Designing a minibinder against pyridoxamine 5-phosphate oxidase

The target is a pyridoxamine 5-phosphate oxidase from Micrococcales, possibly a single domain of it.

Target sequence: MEHAAEELDVDTCWDLLAEEPIGRVVFVDGDDIEVFPVNFSIGGRSILFRSAPGTKLELVAEHPHVAFEVDHHSDAAAWSVILWGVAERLGFDDEIEHSGVLGLVSWSPNEKYNYVRITPDRVSGRRFRRADA

The site spans several strands and the helices and loops around them. The binder has 87 residues and meets it with three helices.

Starting binder: GRKLTKDEEEFLRQVGEMIKEIREALKEVEDLKLKQRAADALFIDANDAIFEIAKEKGISREVLREGLRRLKKARAEFDEEYEKLVN

The predicted pose of the binder on its target:
Amino acid sequence: MEHAAEELDVDTCWDLLAEEPIGRVVFVDGDDIEVFPVNFSIGGRSILFRSAPGTKLELVAEHPHVAFEVDHHSDAAAWSVILWGVAERLGFDDEIEHSGVLGLVSWSPNEKYNYVRITPDRVSGRRFRRADA
Amino acid sequence: GRKLTKDEEEFLRQVGEMIKEIREALKEVEDLKLKQRAADALFIDANDAIFEIAKEKGISREVLREGLRRLKKARAEFDEEYEKLVN
């Protein structure tokens, strides 16, 4: 049985990212590497997630060049997508709060959250299909 | 295919209602720069809420993925509409 690796084009990478709920954001802080699993969303071909105050937000501010990785494994195939880009904290606190828009939905937590966007400058994906599947 | 449980059918219906609420809320935002930022916040919040609902109701991973796929599709539709407004 033989696995063949396939390089994926950018459109396929984004299609695959849309199918998975969890990814990992990777920061580099000198010799240290920090990895955080996040529940992520997608908008405008960017990665979006919420973060509580703490180490992750500090890294966004101080070391914004990140990698983000998602992978999937099934009986039929395995794939991974990695993107590299710039993480930034989204400034929602004044304008969004004054807009009242978050209060228009029944499920918003109304808690102070920090939102992060990763804007990719490079996306790479690979897929392995089972030969006899 | 595979039959959804009663809880899974309700889950996907609830995802649809969340998407509708987002679209209605975004119609209330007139400032185009604010509208895109509001969409970021609303879709992120919905993403996390969907995870919590799925955990609470014991929704299968397959159905959770479908719910999140629908949310991401709704965001893509908003992005297309938004680009037409700014161009």
């Amino acid at each position: 049985m033989e696995h063949a690796a396939e390089e994926l084009d950018v459109d396929t990478c984004w299609d695959l990212l849309a199918e998975e709920p969890i990814g990992r954001v990777v920061f580099v802080d000198g010799d240290d590497i920090e990895v955080f699993p996040v529940n992520f969303s997608i908008g405008g071909r960017s990665i979006l997630f919420r973060s509580a105050p703490g180490t992750k937000l500090e890294l966004v501010a101080e070391h914004p060049h990140v990698a983000f990785e998602v992978d999937h494994h099934s009986d039929a195939a395995a794939w991974s997508v990695i993107l590299w880009g710039v993480a930034e904290r989204l400034g929602f606190d004044d304008e969004i709060e004054h807009s009242g828009v978050l209060g228009l939905v029944s499920w918003s937590p109304n808690e102070k959250y920090n939102y992060v966007r990763i804007t990719p400058d490079r996306v790479s994906g690979r897929r392995f299909r089972r030969a006899d599947a | 295919g595979r039959k959804l449980t009663k809880d899974e059918e309700e889950f996907l219906r609830q995802v649809g209602e969340m998407i509708k609420e987002i679209r209605e809320a975004l119609k209330e935002v007139e400032d185009l720069k604010l509208k895109q930022r509001a969409a970021d916040a609303l879709f992120i919040d919905a993403n996390d809420a969907i995870f919590e609902i799925a955990k609470e109701k014991g929704i299968s991973r397959e159905v959770l993925r479908e719910g999140l796929r629908r949310l991401k599709k709704a965001r893509a539709e908003f992005d297309e509409e938004y680009e037409k407004l700014v161009n």

Every structure and outcome here comes from computation, and none from a laboratory measurement. Each mutant carries replacements in the binder and is compared with its parent, the best design up to that point.

Problem: What happens with Val29→Ile, in the loop after helix 1, together with Arg37→Val in helix 2?

Solution: Predicted binding is about the same, and the parent stays. Ile29 keeps the contact with target Val101. Val37 gives up a salt bridge to target Glu95 but still lies against Phe92 and adds Ile96, so nonpolar contact may offset the lost charge pair.

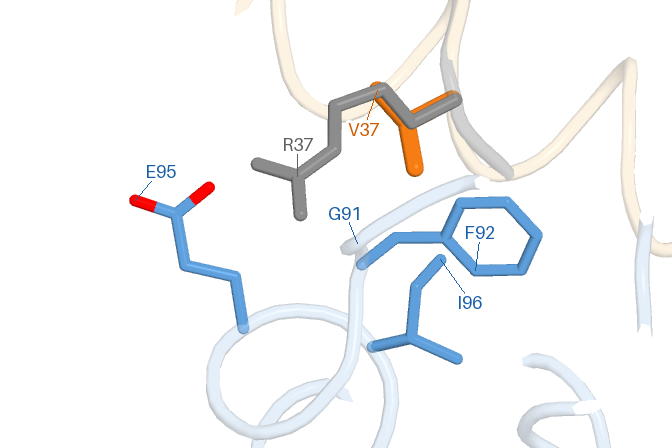
Arg37→Val, with the old side chain in gray, the new one in orange, and target Gly91, Phe92, Glu95 and Ile96 in blue. These views use one predicted model apiece and draw its polar contacts as dashes; some don't hold up in repeat predictions, and the text doesn't count them.

Problem: How does Phe51→Ser in helix 2 fare?

Solution: It is predicted to weaken binding. The phenyl ring rests on target Pro21, Ile22 and Asn39, whereas serine only grazes Asn39 and is probably too small to cover this patch.

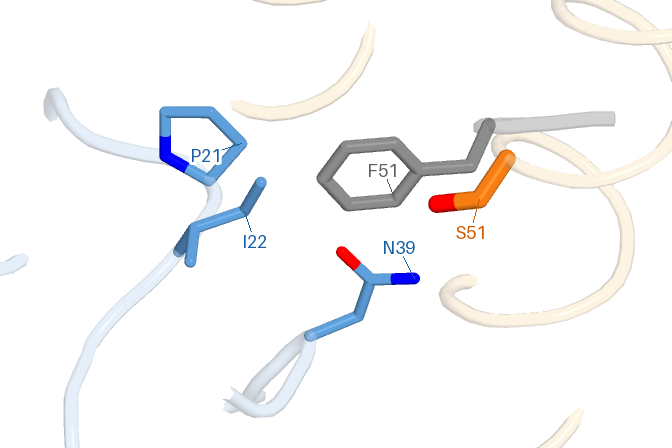
Phe51→Ser beside target Pro21, Ile22 and Asn39.

Problem: What does Phe43→Leu in helix 2 do?

Solution: The modelled interaction gets weaker. Both side chains make only marginal contact with target Ser41, so the contacts do not explain the result.

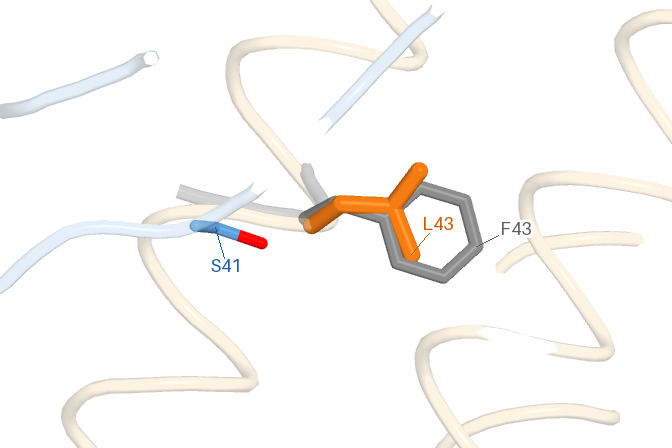
Phe43→Leu near target Ser41.

Problem: What follows from pairing Asp40→Tyr with Asn47→Leu in helix 2?

Solution: The modelled interface deteriorates. Tyr40 loses aspartate's salt bridge to target Arg117 and trades contact with Leu90 for Gly43. Leucine's side chain cannot make asparagine's hydrogen bond to the backbone of target Phe40. Losing these polar links is a plausible cause, though neither replacement is tested alone.

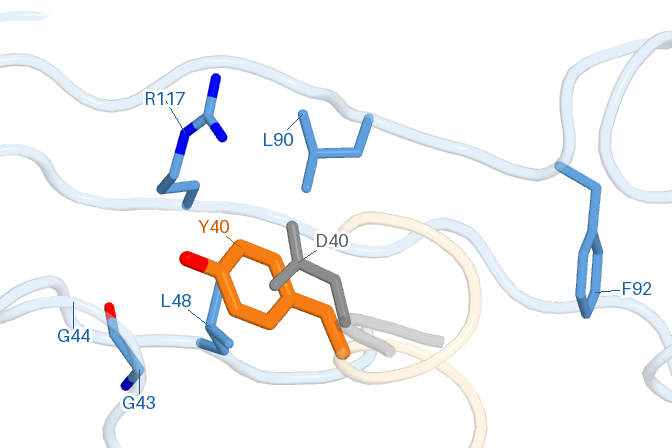
Asp40→Tyr with target Gly43, Leu48, Leu90 and Arg117.

Problem: How do Glu21→Asp in helix 1 and Phe51→Gln act together?

Solution: This mutant is predicted to bind more weakly. The shorter Asp21 keeps a hydrogen bond to target Trp107 but loses the bond to Ser106 and the contact with Val105. Gln51 bonds to the backbone of target Pro21 but leaves Ile22. Either replacement could be responsible.

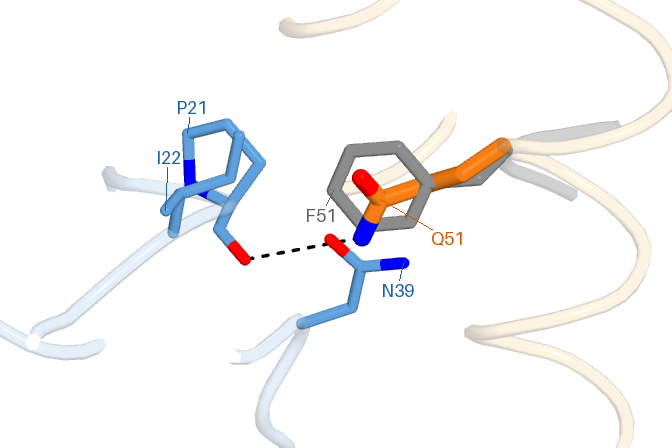
Phe51→Gln with target Pro21, Ile22 and Asn39.

Problem: What is the effect of Ala41→Gly in helix 2?

Solution: The modelled interaction is essentially unchanged, so alanine stays. Its methyl group touches target Tyr115, while glycine only skims Phe92, Leu102 and Tyr115. Binder Glu21 also loses its hydrogen bond to target Trp107. The methyl group appears to contribute little.

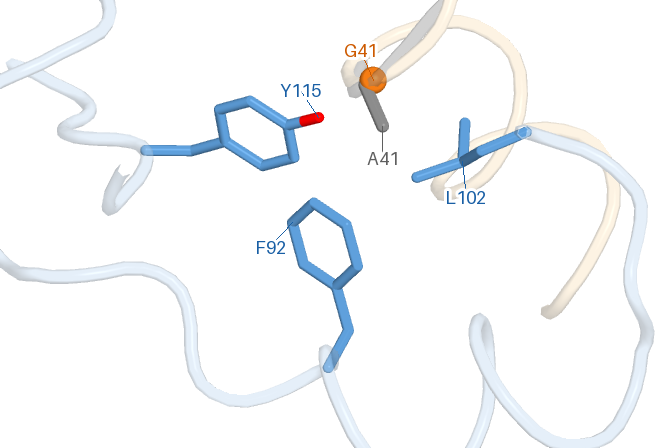
Ala41→Gly among target Phe92, Leu102 and Tyr115.

Problem: What about Ile44→Val with Phe51→Asn, both in helix 2?

Solution: Predicted binding holds about level, and neither replacement is kept. Valine meets target Leu48, Phe49, Arg50 and Tyr115, just as isoleucine does. Asn51 retains target Asn39 but loses Pro21 and Ile22. The contacts do not explain why losing the ring is tolerated here.

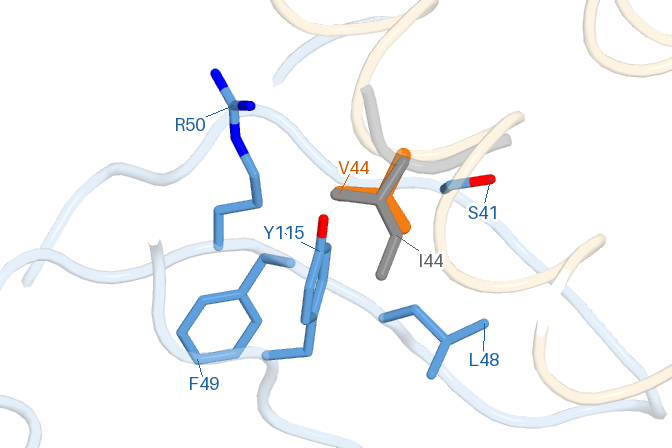
Ile44→Val with target Ser41, Leu48, Phe49, Arg50 and Tyr115.

Problem: What comes of Arg37→Lys combined with Ile44→Thr?

Solution: The modelled interface improves greatly, and this mutant becomes the parent. Lys37 preserves arginine's contact with target Phe92 and its salt bridge to Glu95. Thr44 leaves target Leu48, stays against Phe49, Arg50 and Tyr115, and adds a hydrogen bond to Ser41. Binder Lys72 also gains a bond to the backbone of target Phe40. Threonine is branched like isoleucine but carries a hydroxyl, which may suit this partly polar spot, although the gain belongs to the pair.

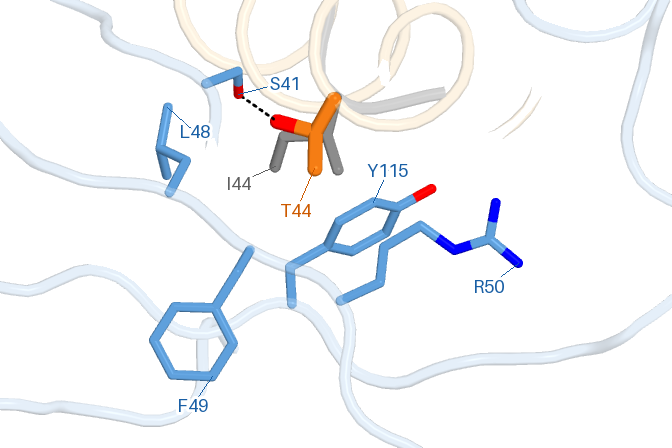
Ile44→Thr with target Ser41, Leu48, Phe49, Arg50 and Tyr115.

Problem: How does this parent respond to Ile22→Met in helix 1 plus Asn47→Tyr?

Solution: The pair is predicted to weaken binding sharply. Met22 still touches target Trp107, and Tyr47 adds target Phe40 to the existing Ser41 contact. Contacts shift along helix 3, where binder Lys72 loses its bond to the backbone of target Glu20. The bulky tyrosine may disturb this region, but its effect cannot be separated from methionine's.

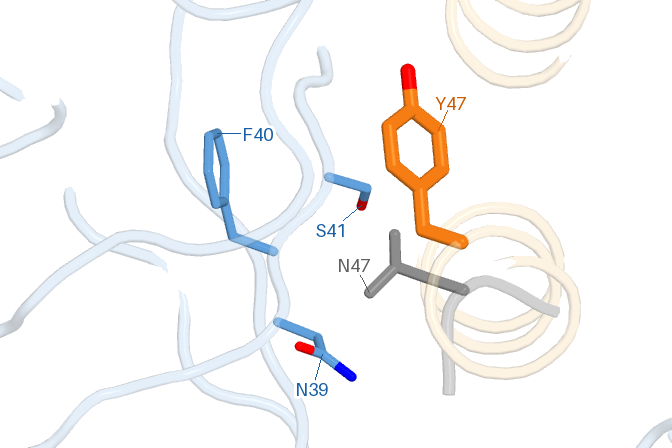
Asn47→Tyr beside target Asn39, Phe40 and Ser41.

Problem: What do Glu28→Arg in helix 1 and Ala38→Gly in helix 2 do?

Solution: There is little change in predicted binding, and the parent stays. Position 28 loosens its contact with target Leu104, as does position 38 with target Val101, which suggests that neither contact is decisive.

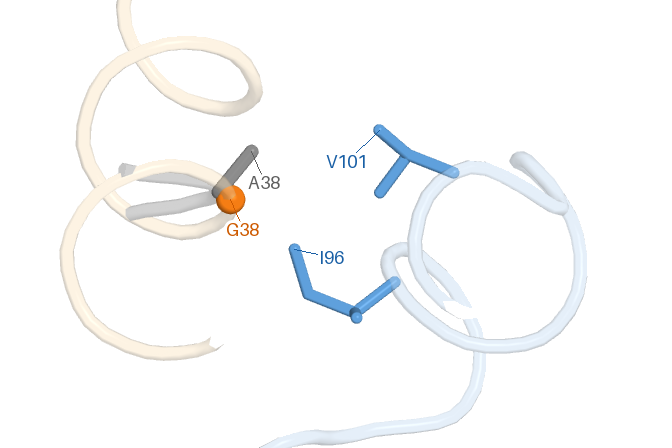
Ala38→Gly near target Ile96 and Val101.

Problem: What does Phe51→Gln do as a single replacement?

Solution: The modelled interaction gets weaker. Glutamine touches target Pro21 and Asn39 and bonds to the Pro21 backbone, but loses Ile22. Binder Asp48 also stops resting against target Arg50. The new hydrogen bond apparently does not make up for the ring's broad nonpolar surface.

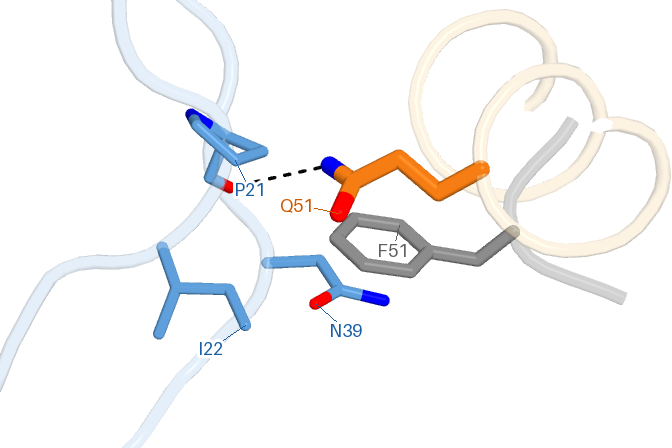
Phe51→Gln beside target Pro21, Ile22 and Asn39.

Problem: How does Met18→Glu in helix 1 turn out?

Solution: The mutant is predicted to bind more weakly. Glu18 still touches target Trp107 and adds hydrogen bonds to the backbone of Ser106 and Trp107. However, binder Ile22, Asp45 and Ala46 lose that tryptophan, which instead meets binder Gln14, Val15 and Ala49. A charge here seems to shift the ring out of a more favorable, largely nonpolar seat.

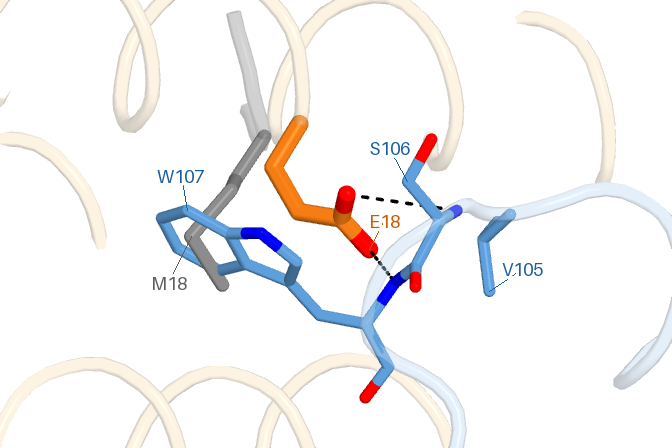
Met18→Glu with target Val105, Ser106 and Trp107.

Problem: What is the result of Lys72→Arg in helix 3?

Solution: It is predicted to strengthen binding and is carried forward. Arginine keeps lysine's hydrogen bonds to the backbone of target Glu20 and Phe40 and adds one to that of Ala18, while losing contact with Ile42. Its broad guanidinium group is probably better at bridging these carbonyls.

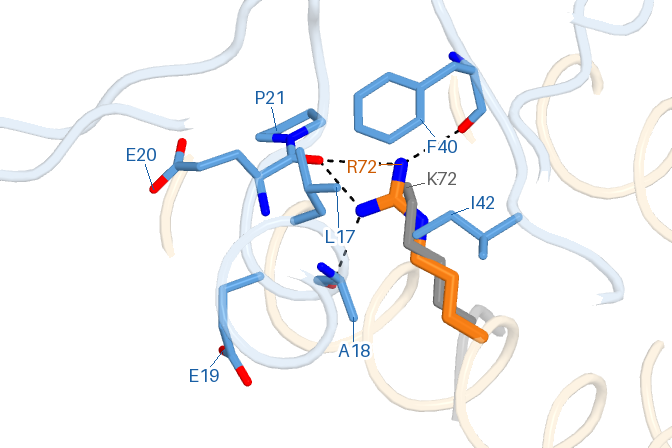
Lys72→Arg with target Ala18, Glu20, Phe40 and Ile42.

Problem: What happens with Ala49→Tyr in helix 2?

Solution: The modelled interface is about as good as before, and alanine is retained. Tyrosine lies against target Trp107, which alanine hardly reaches, while binder Arg65 loses a hydrogen bond to the backbone of target Glu19. The gain and loss may cancel.

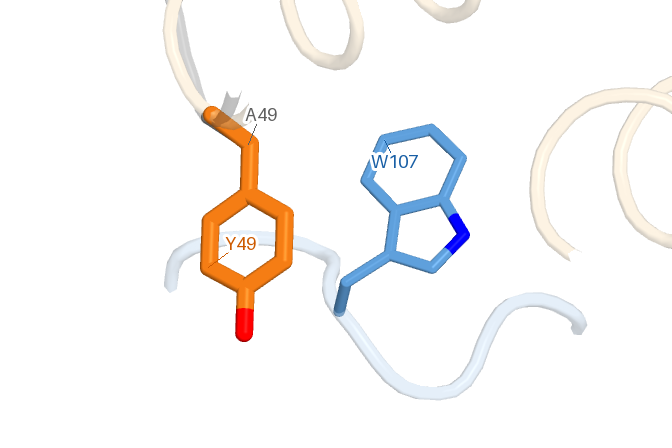
Ala49→Tyr beside target Trp107.

Problem: How does Ala41→Ile in helix 2 fare?

Solution: This mutant is predicted to bind more tightly and becomes the parent. Where alanine rests only on target Tyr115, isoleucine also reaches Phe92, Ile96 and Leu102. It probably fills a hydrophobic pocket that alanine leaves mostly empty, which would also explain why glycine makes little difference. Nearby, binder Lys37 leaves target Phe92 and switches its salt bridge from Glu95 to Asp93.

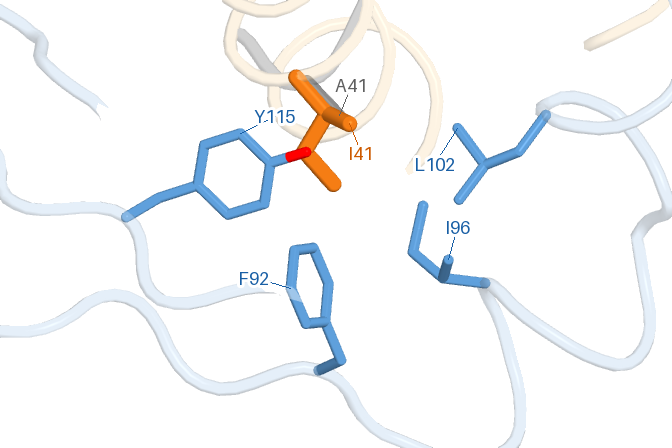
Ala41→Ile among target Phe92, Ile96, Leu102 and Tyr115.

Problem: What does Ala25→Phe in helix 1 do?

Solution: The modelled interface deteriorates. The ring keeps alanine's contact with target Leu104 and adds Ser99, Gly100 and Val101. Yet binder Glu21 loses its hydrogen bonds to target Ser106, and binder Glu28 parts from target Leu104. The extra bulk may push helix 1 out of position.

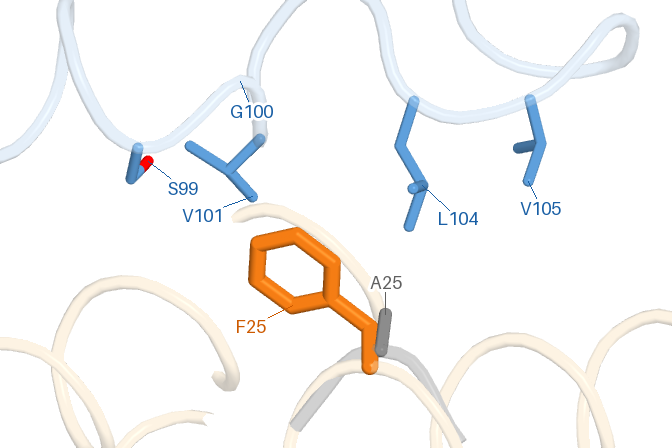
Ala25→Phe with target Ser99, Gly100, Val101, Leu104 and Val105.

The best design overall carries Arg37→Lys, Ala41→Ile, Ile44→Thr and Lys72→Arg. It is predicted to bind far more tightly than the starting binder, and its interface is modelled with confidence.

Final binder: GRKLTKDEEEFLRQVGEMIKEIREALKEVEDLKLKQKAADILFTDANDAIFEIAKEKGISREVLREGLRRLRKARAEFDEEYEKLVN

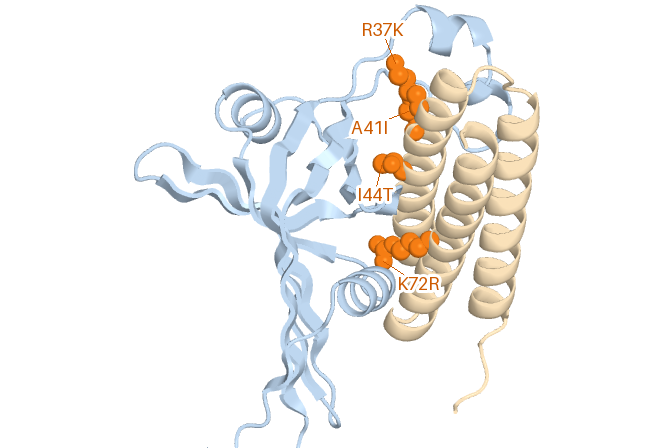
The final complex, with the target in pale blue, the binder in pale orange and the side chains that differ from the start as orange spheres.

Against this target, the predictions favor an interface centered on binder helix 2. Position 41 suits a branched hydrophobic side chain that reaches target Phe92, Ile96, Leu102 and Tyr115. Threonine at 44, hydrogen bonded to target Ser41, is favored in combination with lysine at 37. Binder Asp40 pairs with target Arg117, and binder Asp45 and Asp48 with target Arg50, though none of these acids is tested alone. At 51, phenylalanine is preferred to serine or glutamine, while asparagine is tolerated alongside valine at 44.

On the flanks, the predictions favor arginine at binder position 72 to bond with the target backbone, nonpolar methionine at 18 against target Trp107, and glutamate at 21 within reach of target Ser106. They argue against an acid at 18, a large ring at 25 and leucine at 43. Paired replacements also suggest caution with tyrosine at 40 and with leucine or tyrosine at 47. Added contact seems to help when it fills an existing pocket, but not when it displaces neighboring hydrogen bonds.